The target is a putative ACR protein from Alphaproteobacteria.

Target sequence: MGERVHLDLRVSAQTVITGQPLHLDVCFTESELRSLCDRFSFVDLDGLKGKLILRQLANECWALKGHLEGQVTQACVVSGKPVISPLVIELEERFVRAFSDQTEIDAMDVDVDLLVDGDIPVGESLAQWIGVCAPAWPRAADVPVLEEPEPAEAENHPFAKLSELKK

Starting minibinder: MTEEEILREFRRESSRIYKKYPEKMLQLAREGKASEEAVERLKKEMLRAFRLNRYRMDIAMKKLRAQ

A model of the two together, with the target as the first chain:
Amino acid sequence: MGERVHLDLRVSAQTVITGQPLHLDVCFTESELRSLCDRFSFVDLDGLKGKLILRQLANECWALKGHLEGQVTQACVVSGKPVISPLVIELEERFVRAFSDQTEIDAMDVDVDLLVDGDIPVGESLAQWIGVCAPAWPRAADVPVLEEPEPAEAENHPFAKLSELKK
Amino acid sequence: MTEEEILREFRRESSRIYKKYPEKMLQLAREGKASEEAVERLKKEMLRAFRLNRYRMDIAMKKLRAQ
């Protein structure tokens, strides 16, 4: 049985030692799901569950890997109507205590992040992956494909001027 | 800066990031340039932006506590 992941979960890196991976179960409460929806402007986030494994890969290097599945409801980018999409996340991220000269190039690598006061920020890492993996342009099934947004003064872009046709 | 102000700024910047990058991805799609590689690159940039926002918040909180 794994420990439950909550959005504030931080795991002390020194407790995650080689050969003893920590197994985590993702099962958010309604309050946590609402918090994610508020943060990322989802209409709803349903059935989100999965498993993570946290392990030490080497001295001063830890990895978080996992698979999550669920459903996300977002406003259609064209019509504003609710669109339900599958949410499938394959998370893999490494954590280090500090970047060195050799890892300065690696500091721009999305696969490597920093500990927070010696802790692995599991909950926040998961929230970030949820935000990134949600569909970028949710589209209602009955919206024609030919209606991909025109490349001009595109609705909703601030520097593309105000779009009076925005929903 | 108070703790509440630091958290408010963190949340505000998080909201800005999640709106900015989907808009960029949508713009690529409009231009016919939304390849799988280009979308993945923007997702990676979005993750990096979230991390930088967290780092800034952590630094601000440490300064507040050190007073």
């Amino acid at each position: 049985m794994g420990e439950r992941v909550h959005l504030d979960l931080r795991v002390s890196a020194q407790t995650v030692i080689t050969g003893q991976p920590l197994h985590l179960d993702v099962c958010f409460t309604e309050s946590e799901l609402r918090s994610l929806c508020d943060r990322f402007s989802f209409v709803d986030l349903d059935g989100l569950k999965g498993k993570l494994i946290l392990r030490q890969l080497a001295n001063e290097c830890w990895a978080l890997k996992g698979h999550l599945e669920g459903q996300v409801t977002q406003a259609c980018v064209v019509s504003g109507k609710p669109v339900i999409s599958p949410l499938v996340i394959e998370l893999e991220e490494r954590f280090v205590r500090a970047f060195s000269d050799q890892t300065e190039i690696d500091a721009m690598d999305v696969d490597v992040d920093l500990l927070v006061d010696g802790d692995i920020p599991v909950g926040e890492s998961l929230a970030q992956w949820i935000g990134v993996c949600a569909p970028a342009w949710p589209r209602a099934a009955d919206v024609p494909v030919l209606e991909e947004p025109e490349p001009a003064e595109a609705e909703n872009h601030p520097f593309a001027k105000l779009s009076e046709l925005k929903k | 800066m108070t703790e509440e102000e630091i958290l408010r700024e963190f949340r505000r910047e998080s909201s800005r990031i999640y709106k900015k990058y989907p808009e960029k991805m949508l713009q690529l799609a409009r231009e016919g340039k939304a390849s799988e590689e280009a979308v993945e690159r923007l997702k990676k940039e979005m993750l990096r932006a979230f991390r930088l926002n967290r780092y800034r918040m952590d630094i601000a909180m440490k300064k507040l506590r050190a007073q």

Every structure here was computed, so please take each effect on binding as a prediction, not a measurement.

## Round 1: A29E

We began with A29E, where the binder's alanine, in its first helix, rested against the target's Trp137. With this mutation, predicted affinity was about preserved, and we kept the starting design. Glutamate held the same contact, and the binder's Ser14 gained a hydrogen bond to target Arg39, to no evident benefit.

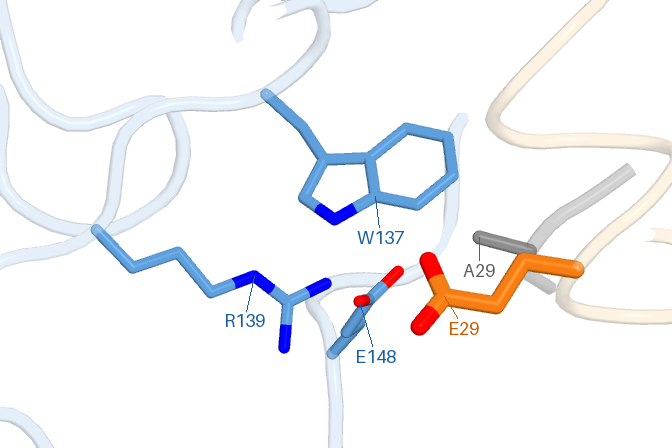
A29E beside target Trp137, Arg139 and Glu148, with the old side chain gray, the new one orange and target residues blue. These views use one predicted model apiece and draw its polar contacts as dashes; the text follows the consensus of the predictions, so the two can differ.

## Round 2: M25S

M25S shortened a methionine that lay against the target's Ala136 and Trp137. There was reason to expect weaker binding than with the starting design. The variant could not be placed reliably, but serine was probably too small and polar to cover that nonpolar patch.

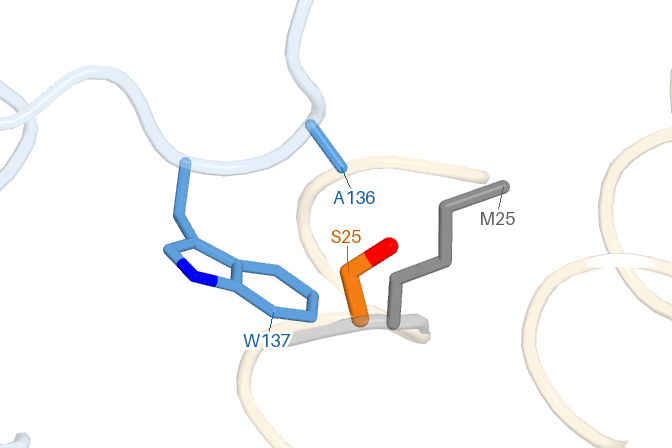
M25S laid onto the earlier pose, beside target Ala136 and Trp137.

## Round 3: L26M

Next door, L26M replaced a leucine that also touched target Trp137. The modelled grip loosened. No trustworthy arrangement emerged, so we can only guess that branched leucine fitted better than the more flexible methionine.

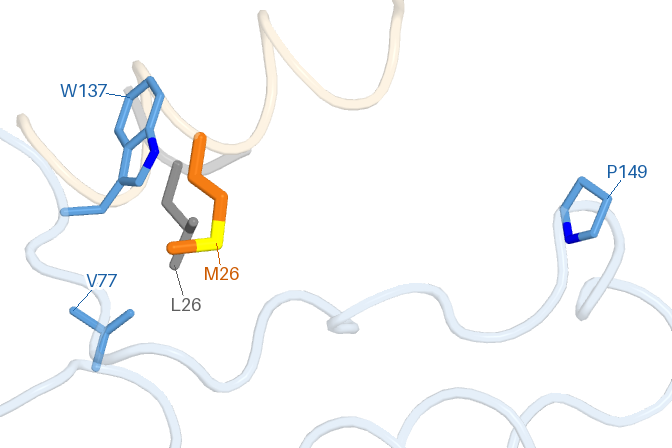
L26M with target Val77, Trp137 and Pro149.

## Round 4: S14Q

S14Q lengthened a serine that just grazed the target's Arg39. According to the prediction, the variant bound about as well as the starting design, which we kept. Glutamine leaned on Arg39, the binder shifted, and its Arg48 met target Val110, apparently for no net gain.

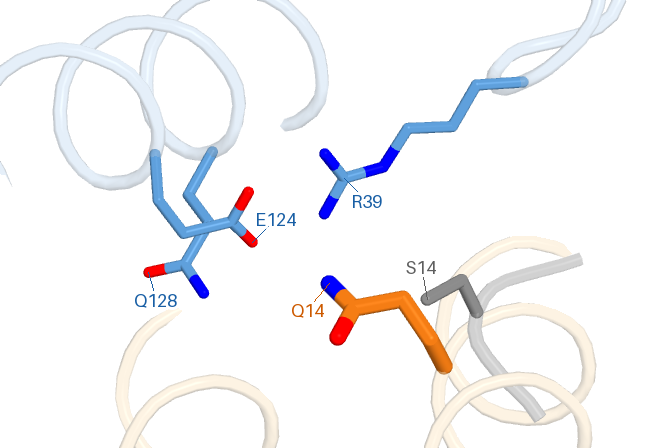
S14Q with target Arg39, Glu124 and Gln128.

## Round 5: K44I

Over in the second helix, K44I replaced a lysine lying against target Val110. Predicted engagement of the target waned, and the binder's placement was uncertain. Notice that the target's Asp109 and Asp111 flank that valine, so lysine's positive charge may have mattered.

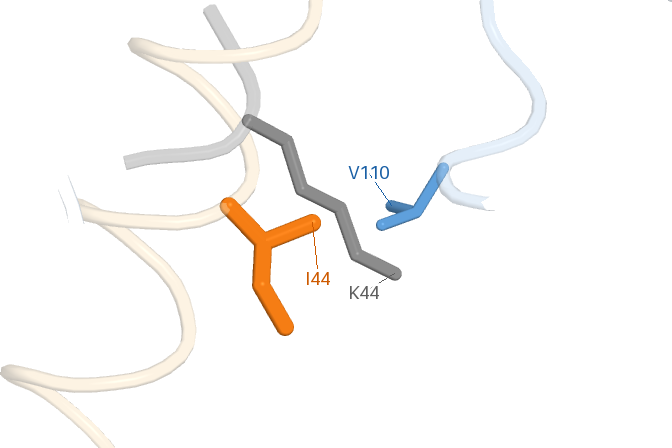
K44I beside target Val110.

## Round 6: R51Y

R51Y replaced an arginine that formed salt bridges with the target's Glu93 and Asp113 and hydrogen bonds to its backbone at Val110 and Val112. With tyrosine there, predicted affinity slipped. The complex had no dependable structure, but a neutral ring presumably could not reproduce that charged network.

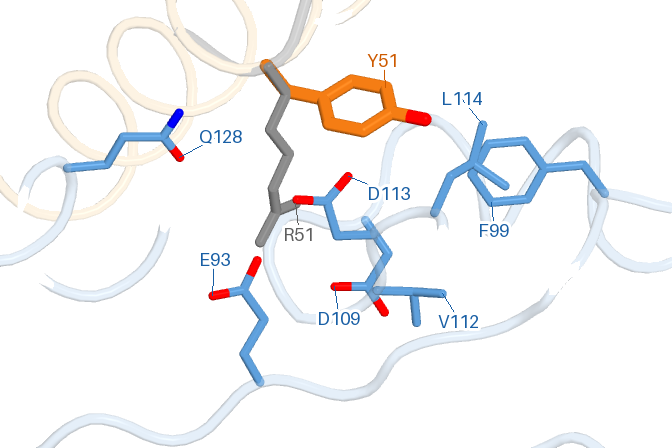
R51Y laid onto the earlier pose, near target Glu93, Val112 and Asp113.

## Round 7: K44E

K44E reversed the charge of the binder's lysine beside target Val110. We had reason to expect weaker binding. Again the placement was unreliable, but isoleucine and glutamate had both removed a positive charge, which suggested that this acidic stretch of the target preferred one.

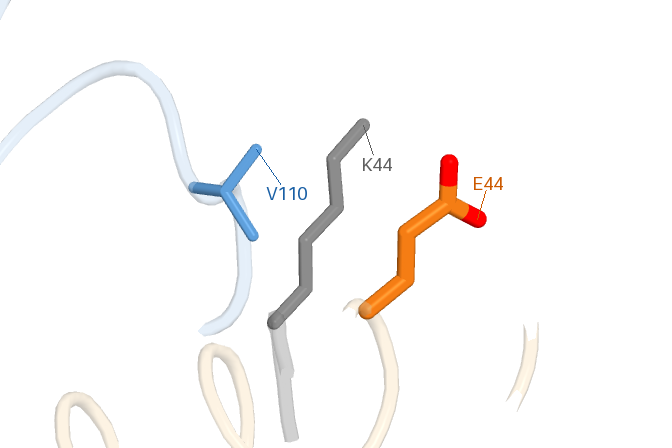
K44E beside target Val110.

## Round 8: P22M

P22M replaced a first-helix proline that only brushed the target's Ala136. The modelled grip tightened greatly, and this became the best design so far. Methionine settled against Ala136. Elsewhere, the binder's Ser14 and Ser15 hydrogen-bonded to target Arg39, the latter to its backbone, and binder Ala34 met target Trp137. Longer nonpolar reach may have helped, as may freeing the helix from proline's constraint.

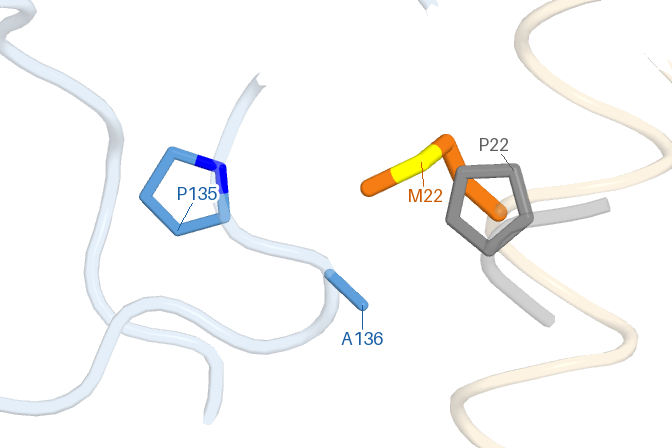
P22M with target Pro135 and Ala136.

## Round 9: A29E

With Met22 in the binder, A29E again replaced the alanine against target Trp137. According to the prediction, the variant bound better than the best design so far, and we carried it forward. Glutamate still touched Trp137, but now also formed a salt bridge with target Arg139. The backbone of binder Met25 gained a hydrogen bond to Trp137, although Met22 left target Ala136. Why the difference from the first round? Perhaps P22M had seated the helix so that the charges could meet.

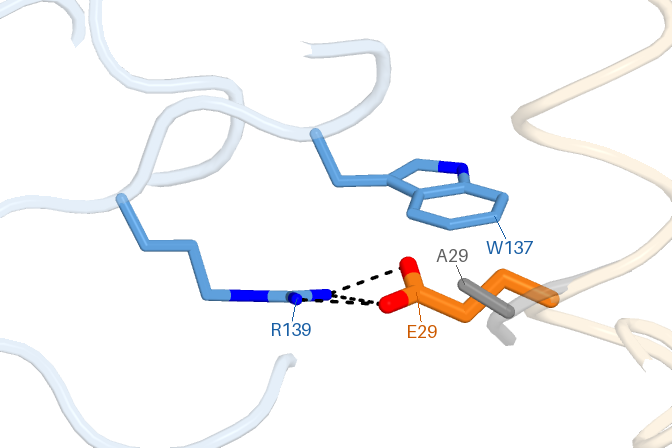
A29E with target Trp137 and Arg139.

## Round 10: M46L

M46L changed a second-helix methionine resting on the target's Val132. Predicted engagement intensified, so this joined P22M and A29E in the best design so far. Leucine kept the contact, while the binder's Tyr18 and Lys43 gained hydrogen bonds to the target backbone at Gly131 and Val132, respectively. Binder Arg54 reached target Pro121, though other residues lost some packing against target Val110 and Val132. Leucine's compact shape plausibly let its neighbors settle.

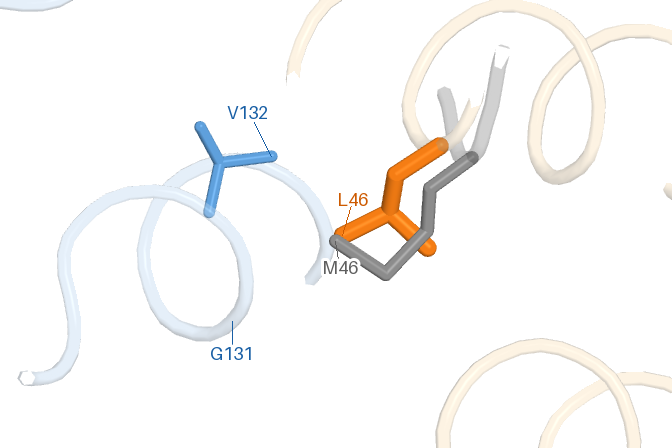
M46L with target Gly131 and Val132.

## Round 11: F50Y

F50Y added a hydroxyl to a ring nestled against the target's Phe40 and Gln128. With that addition, predicted affinity fell sharply. Tyrosine touched the same residues, and binder Leu47 regained target Val110, so the contacts did not explain the loss. Possibly the hydroxyl was buried without a partner.

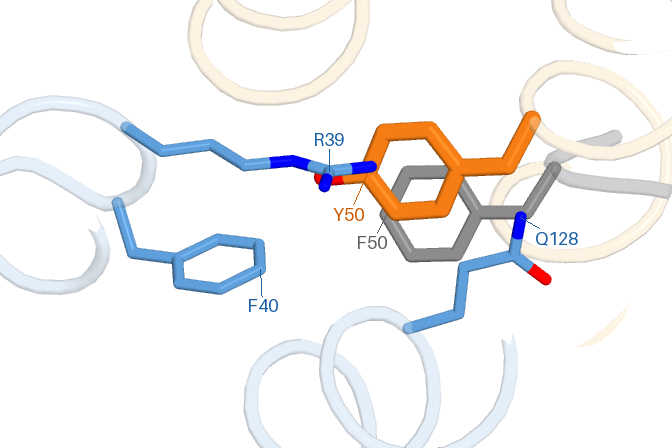
F50Y with target Arg39, Phe40 and Gln128.

## Round 12: F10Y

F10Y made the same substitution at a phenylalanine lying against target Glu124. There was reason to expect weaker binding. Tyrosine kept that contact and added a hydrogen bond to Glu124, while binder Arg54 lost target Pro121. The new bond may not have repaid the cost of stripping water from both groups.

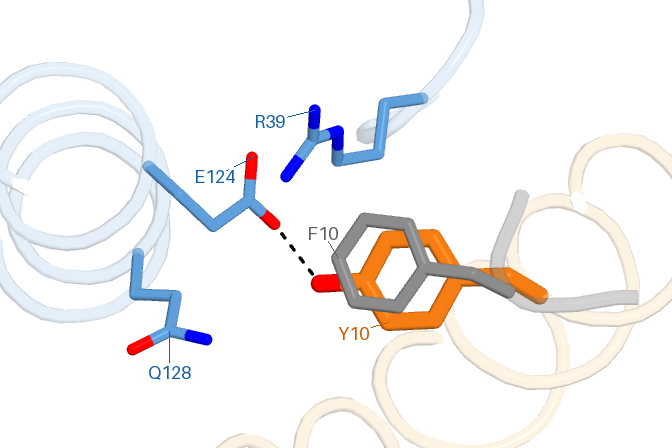
F10Y with target Arg39, Glu124 and Gln128.

## Round 13: R54V

R54V replaced an arginine with several target partners: a salt bridge to Asp113, a hydrogen bond to the Leu114 backbone, and packing against Pro121 and Glu124. It also sat near the target's positive Arg10. The modelled grip neither tightened nor loosened appreciably, so arginine stayed. Valine touched target Val116 and Glu124, binder Arg51 gained contacts with target Val110 and Val112, and binder Asp58 lost its salt bridge to Arg10. New contacts and reduced repulsion may have offset the lost bonds.

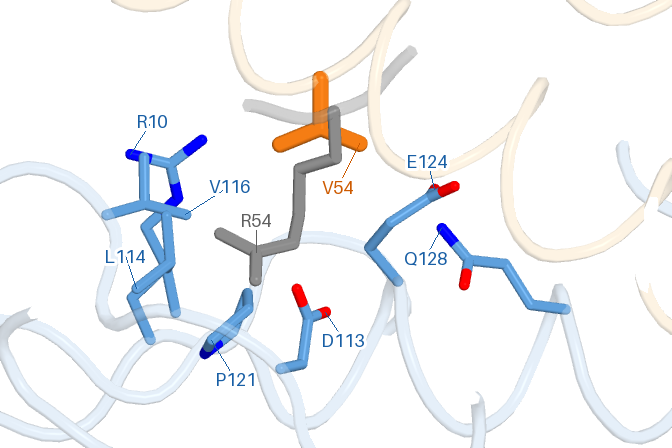
R54V with target Arg10, Asp113, Val116 and Glu124.

## Round 14: F50S

F50S removed the binder's ring from beside target Phe40 and Gln128. According to the prediction, the variant bound much like the best design so far, which we retained. Serine touched only Gln128, which binder Leu47 now also reached, and binder Arg51 bonded to the target's Val112 backbone. The ring therefore seemed dispensable, and tyrosine's problem was perhaps its extra length and polar tip.

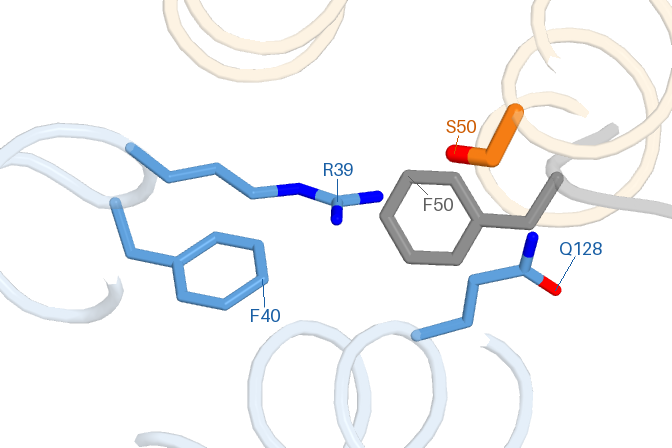
F50S with target Arg39, Phe40 and Gln128.

## Round 15: R54K

R54K put lysine in place of the arginine bonded to target Asp113 and Leu114. Predicted engagement waned. Lysine kept the salt bridge and touched target Val116 and Glu124, but lost the Leu114 bond and target Pro121, while neighboring binder residues gained contacts. Valine had lost those same two partners without penalty, so the contacts left this result unexplained.

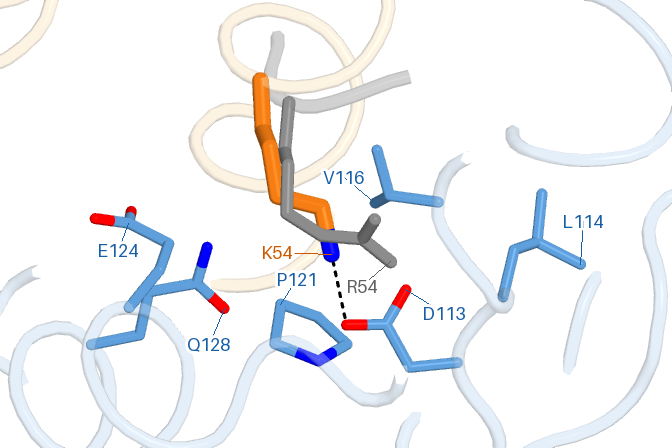
R54K with target Asp113, Leu114, Val116 and Glu124.

## Round 16: K43F

K43F replaced a lysine that lay along the target's Val132 and hydrogen-bonded to its backbone. With phenylalanine there, predicted affinity dropped steeply. The variant found no reliable seat, perhaps because the rigid ring could not donate that bond and crowded the site.

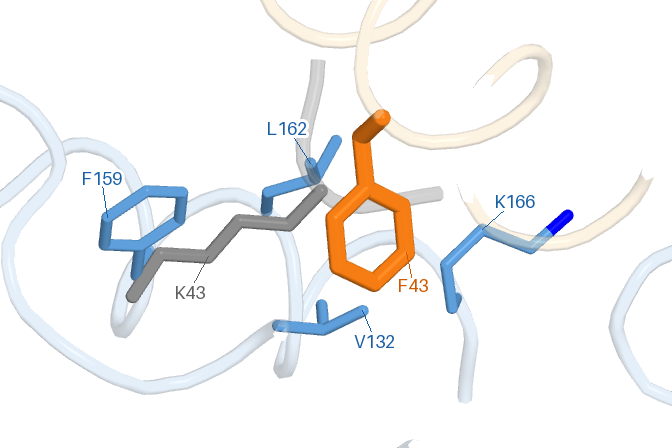
K43F with target Val132, Phe159, Leu162 and Lys166.

## Round 17: R51N

R51N shortened the arginine that bridged the target's Glu93 and Asp113 and bonded to its Val110 backbone. We had reason to expect far weaker binding. Asparagine hydrogen-bonded to target Asp113 and Gln128, but the salt bridges vanished, and binder Arg54 lost its bond to target Leu114. As with tyrosine, a neutral side chain seemed a poor match for this acidic site.

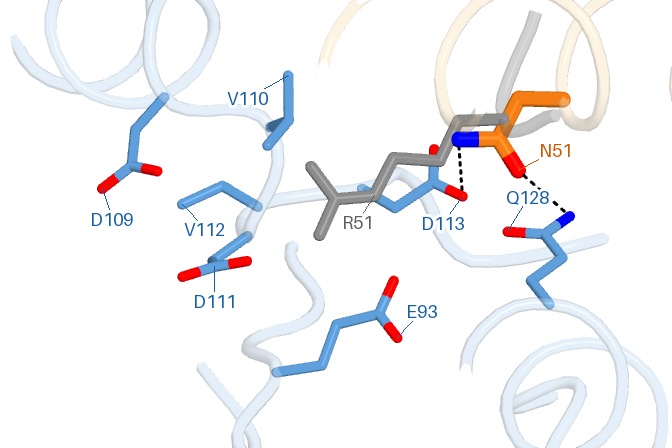
R51N with target Glu93, Val110, Asp113 and Gln128.

## What the predictions favored

The best design overall carried P22M, A29E and M46L. It was predicted to bind far better than the starting design, with a confidently modelled interface.

Final sequence: MTEEEILREFRRESSRIYKKYMEKMLQLEREGKASEEAVERLKKELLRAFRLNRYRMDIAMKKLRAQ

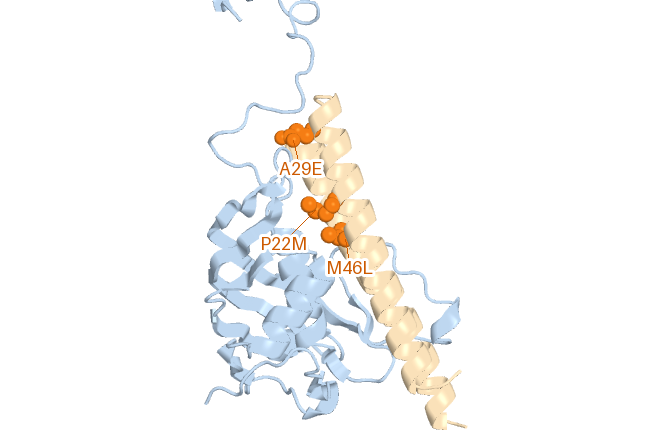
The final complex, with the target pale blue, the binder pale orange and the mutated side chains as orange spheres.

So what did this target want? Along the binder's first helix, the predictions favored nonpolar Met22, Met25 and Leu26 near the target's Ala136, Trp137 and Val77. They also favored binder Glu29 opposite target Arg139, but only once Met22 was present.

Along the binder's second helix, they favored Arg51 at target Glu93 and Asp113, Lys44 beside the acidic stretch around target Val110, and both Leu46 and a hydrogen-bonding Lys43 against target Val132. Binder positions 50 and 54 were selectively tolerant, accepting serine and valine, respectively.

The predictions argued most strongly against asparagine at binder position 51, phenylalanine at 43 and tyrosine at 50, and also against shrinking Met25 to serine or giving up the positive charge at 44. Even the mild-looking L26M, F10Y and R54K lowered predicted affinity, so neither chemical similarity nor an extra hydrogen bond was a safe guide.